The binder covers a broad surface on an ACT domain-containing protein from Actinomycetota: one face of a helix, the edge of the neighbouring strand, and a cluster of loops presenting proline, methionine and tryptophan.

Target sequence: MFLLRVALPDRPGSLGAVATALGTAGADIQAVEIVEKYEGFAVDDFMVEVPHGTLPDAMITSCTNLDGVEVLWFSHYPEGWGLHADVAVLDDMTESPERADQILTEAAPVVFRVNWAAQIDQSTGRILARTGMAPAVDALPLDALGQLDQARAAELPDEWLPGWPELLVAMAPFKQGTSLLLARKGGPPFIKSELARLRHLASLAN

Starting minibinder, 70 residues: SKRKELLEKAAKKVEYLLDYASKKSTILYYTFSFKKDGSLEIIFFAEDGDLFIFDVKKEILKEYKNSDLQ

Predicted structure:
Amino acid sequence: MFLLRVALPDRPGSLGAVATALGTAGADIQAVEIVEKYEGFAVDDFMVEVPHGTLPDAMITSCTNLDGVEVLWFSHYPEGWGLHADVAVLDDMTESPERADQILTEAAPVVFRVNWAAQIDQSTGRILARTGMAPAVDALPLDALGQLDQARAAELPDEWLPGWPELLVAMAPFKQGTSLLLARKGGPPFIKSELARLRHLASLAN
Amino acid sequence: SKRKELLEKAAKKVEYLLDYASKKSTILYYTFSFKKDGSLEIIFFAEDGDLFIFDVKKEILKEYKNSDLQ
């Protein structure tokens, strides 16, 4: 499964042109998500399957040859489904409310398309729950994170977490005194719709 | 364009680099990422939080161990 985040002109036919280019390159489009709309352009995610052993060359070239189209982010995602990840995680959280914070934390990489997630203590940065890619530390440095009691995103200084330069984070208050922290390396900045989803899902674990 | 050229170069290198990194770690996925200076990286994400980062223009692969963060 491949995921392409593409910026394209916000005009009739632009989405269809990208879809045609991907199809011509041999990609089988599994899903398309409109991630954001601005004046004059849109950002869309394409989830595609290709024949085994297919290199991403043709897909990328087909998109970049289109006028006004930019590839913002490209990932090979081994389980890159997730059109309904929000619904699935909500069902699990509702069924087990006493574990809702753990359930959302563990699902966060798929739900929010981030590398890792952690539940942290707001006062100490102590990691209370984490996903497998999360840093192998007991606590995260708080000084660069800013306010942890509100939904927000930040770009962290390179020295905040050695080995994870140019790290993008998003955070939201979780349980009283804790926060859910999401970390994305190499992807695009968190957009307003992503922050709204994070805030809503985290509030349901309270 | 310069971005297109870098993306095409990365696409031709990724299979070899994935094979190399997979012999050392369990790689879950990878990302092509443009940095602010316009350079392109291929980032391979291992299950245990190790990273393999390839600078496409410089053709340098760097490895970061999660255990080295302490």

All structures and binding changes here are computational predictions, unconfirmed by measurement.

The binder's helix lies along target L55 to N65, and its first strand pairs with the backbone of target F74 and H76. The rest of its sheet and its tail reach the target loops around M133, P135, W164 and K185. Each step makes two substitutions in the current lead, initially this starting binder.

K to R at position 4, with I to M at position 53, likely makes a looser binder than the current lead. On the helix, binder R4 repeats the lysine's contact with target T64 and hydrogen bond to N65, while binder M53, on the third strand, rests more fully on target K185. The cost may lie in the tail, where binder N66 loses target P135 and a hydrogen bond to A136.

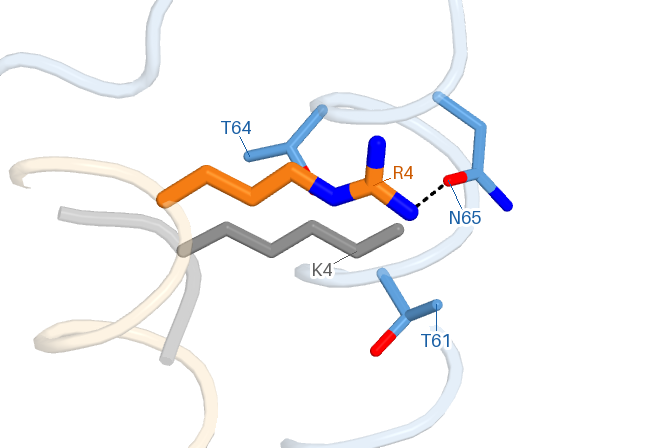
K to R at position 4 near target T61, T64 and N65, with the old side chain gray, the new one orange and target residues blue. The close-ups each come from a single predicted structure, whose polar contacts are dashed; the text goes by what most predictions agree on, which may be fewer bonds.

With K to N at position 35 and F to Y at position 45, the binder likely ranks far below the current lead. Binder K35 lay against target E166, and the second-strand phenylalanine against target N115, M133 and K185. An added hydroxyl may be hard to accommodate there, but the variant cannot be placed reliably, so its contacts offer no explanation.

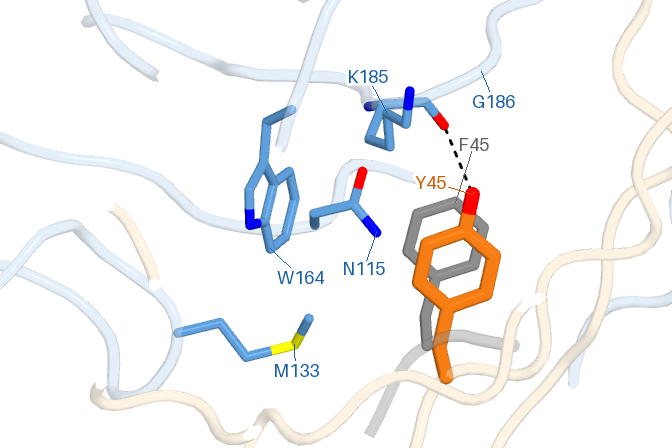
F to Y at position 45, among target N115, M133, W164 and K185.

With K to R at position 12 and L to Y at position 69, the predicted grip tightens. Binder R12 has no lasting target contact. In the tail, binder Y69 keeps the leucine's contacts with target P135 and P162, adds L161 and W164, and hydrogen bonds to the P162 backbone. Aromatic rings sit well against proline and tryptophan, so the tyrosine is the more plausible contributor, though it is not tested alone. Both substitutions enter the current lead.

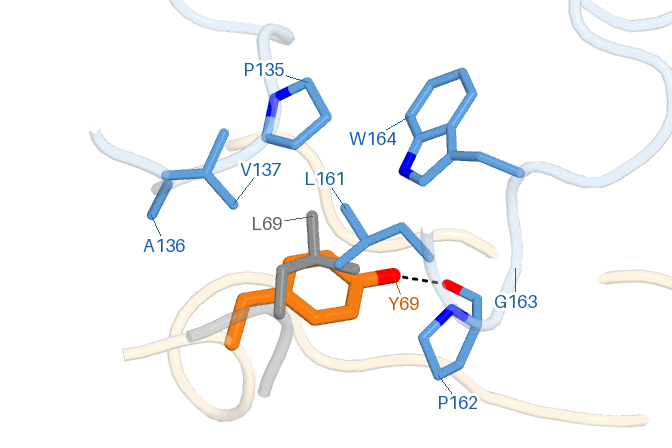
L to Y at position 69, beside target P135, L161, P162 and W164.

L to S at position 51, with Y to W at position 64, is expected to loosen binding. The third-strand leucine covered target G163, W164 and K185, whereas serine only grazes K185. Binder W64 reaches target W164 and hydrogen bonds to the G163 backbone, but that may not repay the lost nonpolar cover. Binder L28 and Y29 also leave target M133.

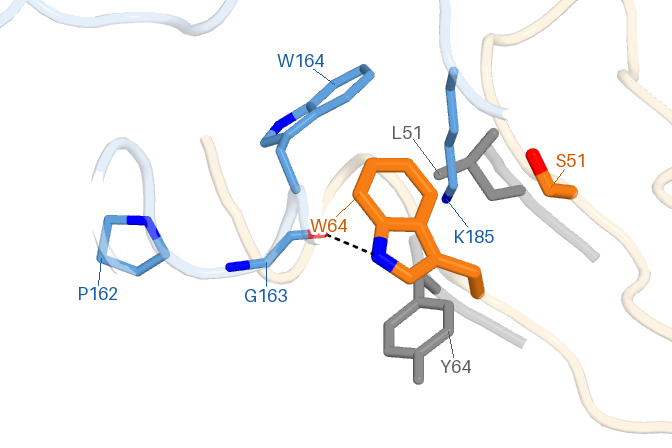
Y to W at position 64 and L to S at position 51, with target P162, G163, W164 and K185.

With L to F at position 18 and D to N at position 48, the binder likely ranks above the current lead. Neither residue at 18 holds a steady target contact, and both residues at 48 merely brush target G132, so the contacts do not explain the gain. Better internal packing or removal of a negative charge might. Both substitutions are carried forward.

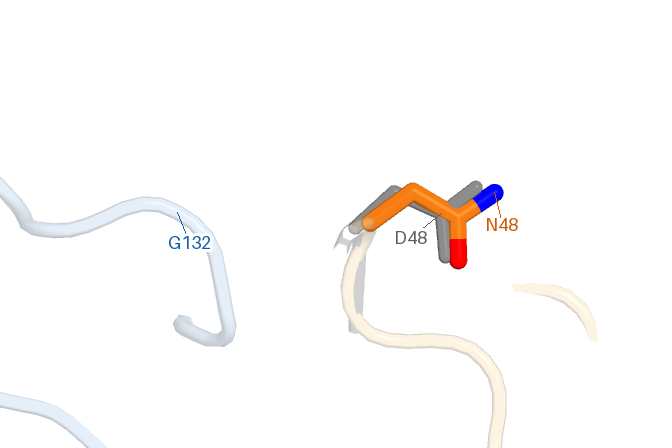
D to N at position 48, near target G132.

With N to E at position 48 and Y to F at position 69, the modelled grip loosens. Binder E48 restores a negative charge without engaging the target. Binder F69, lacking the hydroxyl, loses the hydrogen bond to target P162 and leaves P135 and L161, lying on G163 and W164. This suggests that the hydroxyl helps position the ring.

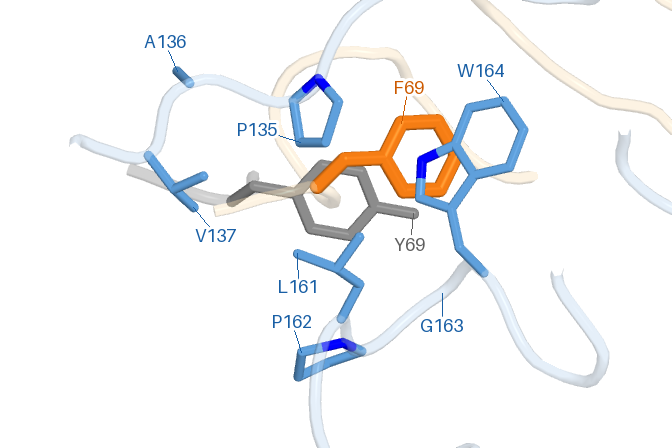
Y to F at position 69, with target P135, P162, G163 and W164.

I to R at position 43, with G to I at position 49, likely makes a much looser binder. The second-strand isoleucine rested on target K185, and the glycine skimmed target G132 and M133. No dependable arrangement of the complex emerges, so repulsion between arginine and lysine, or crowding where the glycine was, remains conjecture.

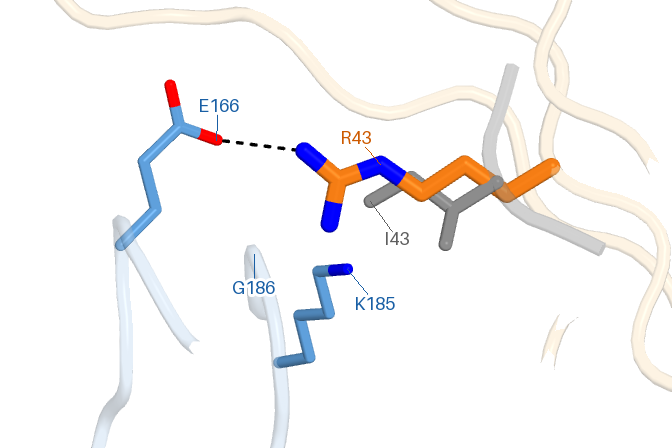
I to R at position 43, near target E166, K185 and G186.

With T to S at position 31 and Y to F at position 69, the binder is predicted to rank far below the current lead. Binder T31, on the pairing strand, lay against target W73 and S75 and hydrogen bonded to S75. Removing its methyl along with the tyrosine's hydroxyl may weaken two separate anchors, although the variant's placement is too uncertain to tell.

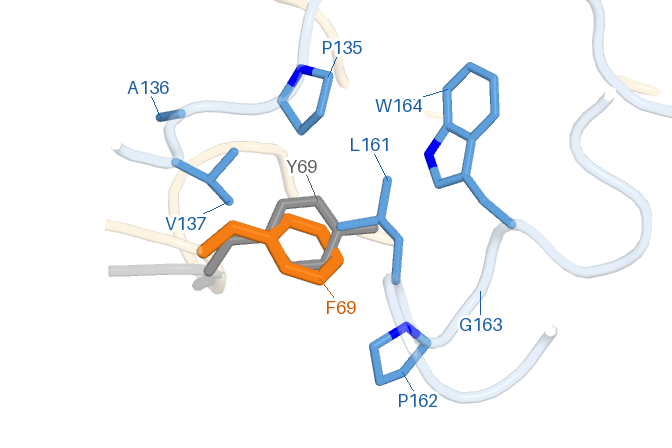
Y to F at position 69, near target P135, L161, P162 and W164.

With T to S at position 31 and F to Y at position 32, the computed grip loosens sharply. Binder S31 still touches target W73 and S75 but loses the hydrogen bond. Binder Y32 keeps the contacts with target I60 and F74, including the backbone pairing. Such small changes hardly explain the drop, though a hydroxyl beside those nonpolar residues could be costly.

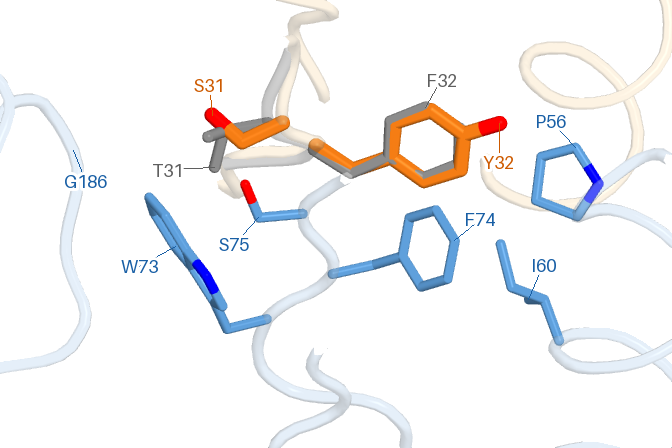
F to Y at position 32 and T to S at position 31, with target I60, W73, F74 and S75.

K to Y at position 4, with F to M at position 45, likely gives a far looser binder. The lysine hydrogen bonded to target N65, and the phenylalanine spans target N115, M133, W164 and K185 in the current lead. Flexible methionine may be a poor stand-in for a flat ring, but there is no trustworthy model of the new contacts.

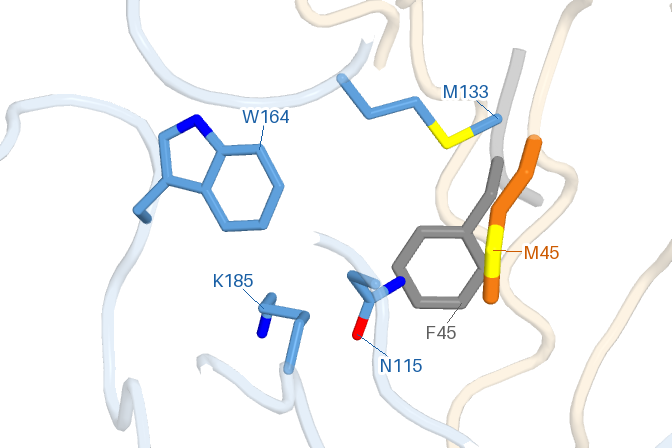
F to M at position 45, among target N115, M133, W164 and K185.

With Y to W at position 69 and Q to F at position 70, the binder likely ranks below the current lead. Like phenylalanine before it, binder W69 settles on target G163 and W164 without the hydrogen bond to P162. Binder F70 trades target A136 for P135 and L161, apparently without compensating, and the first strand loses contacts with target P78 and M133.

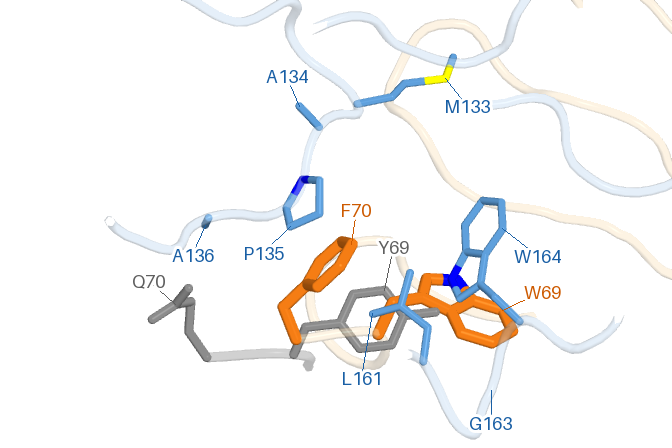
Y to W at position 69 and Q to F at position 70, with target P135, L161, G163 and W164.

With L to A at position 28 and Y to I at position 64, the predicted grip weakens greatly. Alanine scarcely reaches target M133, where the leucine rested, and the fourth-strand isoleucine gives up the tyrosine's contacts with target P162 and G163. Both remove packing surface, so either could be responsible.

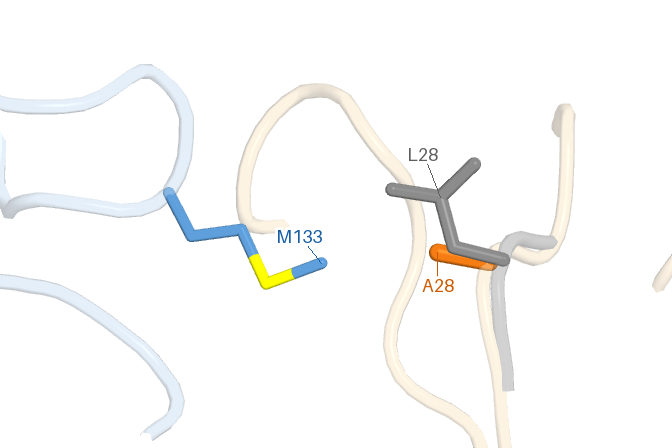
L to A at position 28, beside target M133.

K to H at position 35, with N to W at position 66, is expected to make a much looser binder. Binder H35 adds a hydrogen bond to target E166. Binder W66 spreads over target M133, A134, P135 and W164 but forfeits the asparagine's hydrogen bonds to the A134 and A136 backbone, while binder L28 and Y29 lose target M133. Bulk may be a poor exchange for that polar fit.

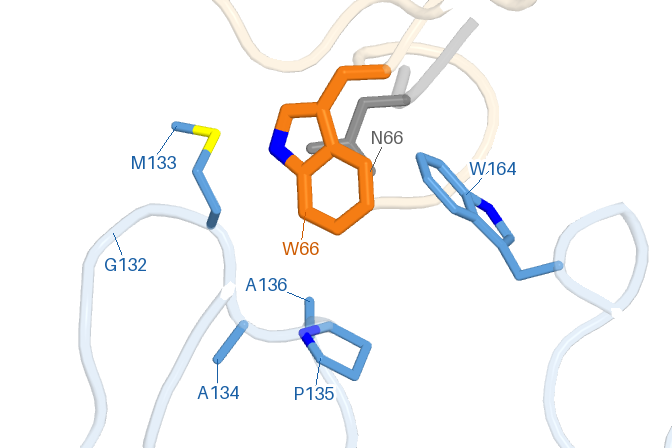
N to W at position 66, with target M133, A134, P135, A136 and W164.

With Y to R at position 29 and T to S at position 31, the binder likely falls far below the current lead. Binder R29 retains target Y77, P78, W81 and N115 but loses M133, as do binder L28 and F45. Binder S31 keeps the hydrogen bond to target S75 this time and adds one to the G186 backbone, yet leaves W73. Lost nonpolar packing is a plausible cause.

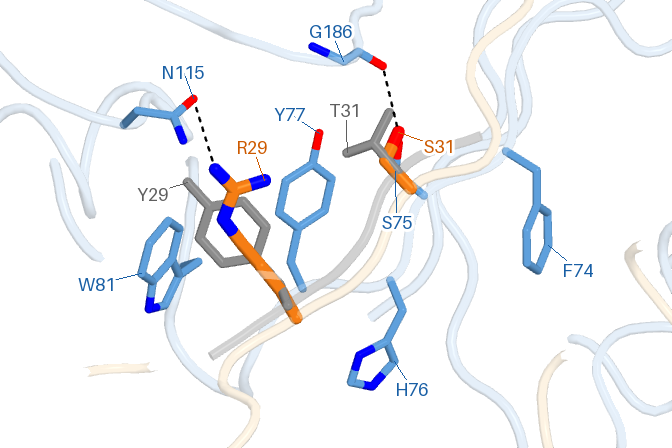
Y to R at position 29 and T to S at position 31, with target S75, Y77, W81, N115 and G186.

With A to Y at position 11 and I to H at position 53, the modelled grip slackens considerably. Binder Y11 meets target D57 just as alanine did. Binder H53 swaps packing on target G163 for a hydrogen bond to its backbone and a contact with P165. Binder E15 loses target L55, hinting that the tyrosine displaces the helix, but the contacts do not account for so large a loss.

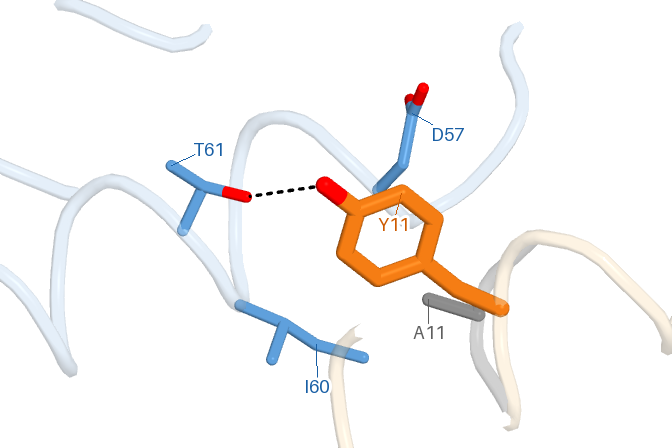
A to Y at position 11, near target D57, I60 and T61.

E to N at position 8, with F to R at position 45, likely makes a far looser binder. Binder N8 loses the glutamate's hydrogen bond to target T64. Binder R45 only grazes target N115 and abandons M133, W164 and K185, consistent with a positive charge fitting poorly in a largely nonpolar site beside a lysine.

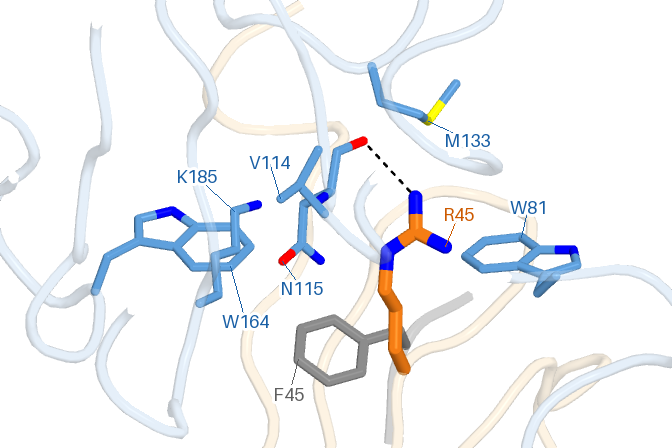
F to R at position 45, among target N115, M133, W164 and K185.

The best design carries K to R at position 12, L to F at position 18, D to N at position 48 and L to Y at position 69. It is predicted to rank far above the starting binder, and its interface is modelled with confidence.

Final sequence: SKRKELLEKAARKVEYLFDYASKKSTILYYTFSFKKDGSLEIIFFAENGDLFIFDVKKEILKEYKNSDYQ

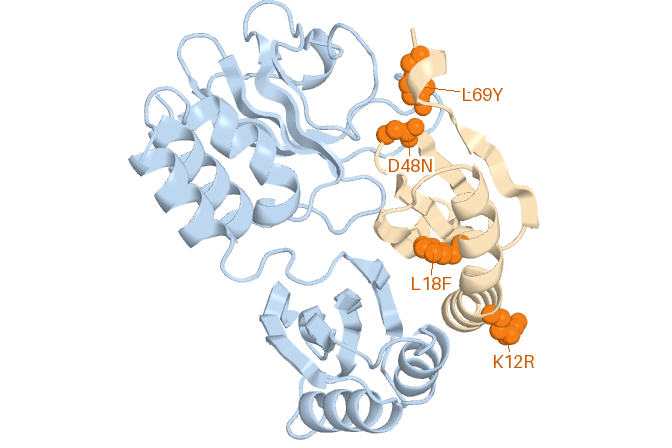
The whole final complex, with the target pale blue, the binder pale orange and side chains that differ from the start as orange spheres.

Because substitutions come in pairs, preferences at single positions are inferences. The predictions favor a binder strand paired with target F74 to H76, with F32 against target I60 and F74, and T31 supplying both packing and a hydrogen bond. They favor nonpolar cover over target M133, W164 and K185 from binder L28, Y29, I43, L51 and especially F45, with Y64 on target P162 and G163. In the tail, they favor side chains that hydrogen bond to the target backbone: asparagine at 66, and tyrosine at 69 in preference to leucine, phenylalanine or tryptophan. Small residues at binder 11 and 49 and a neutral one at 48 also seem preferable. They disfavor arginine at binder 29, 43 or 45, added hydroxyls at 32 or 45, and trimmed side chains at 28, 31, 51 or 64.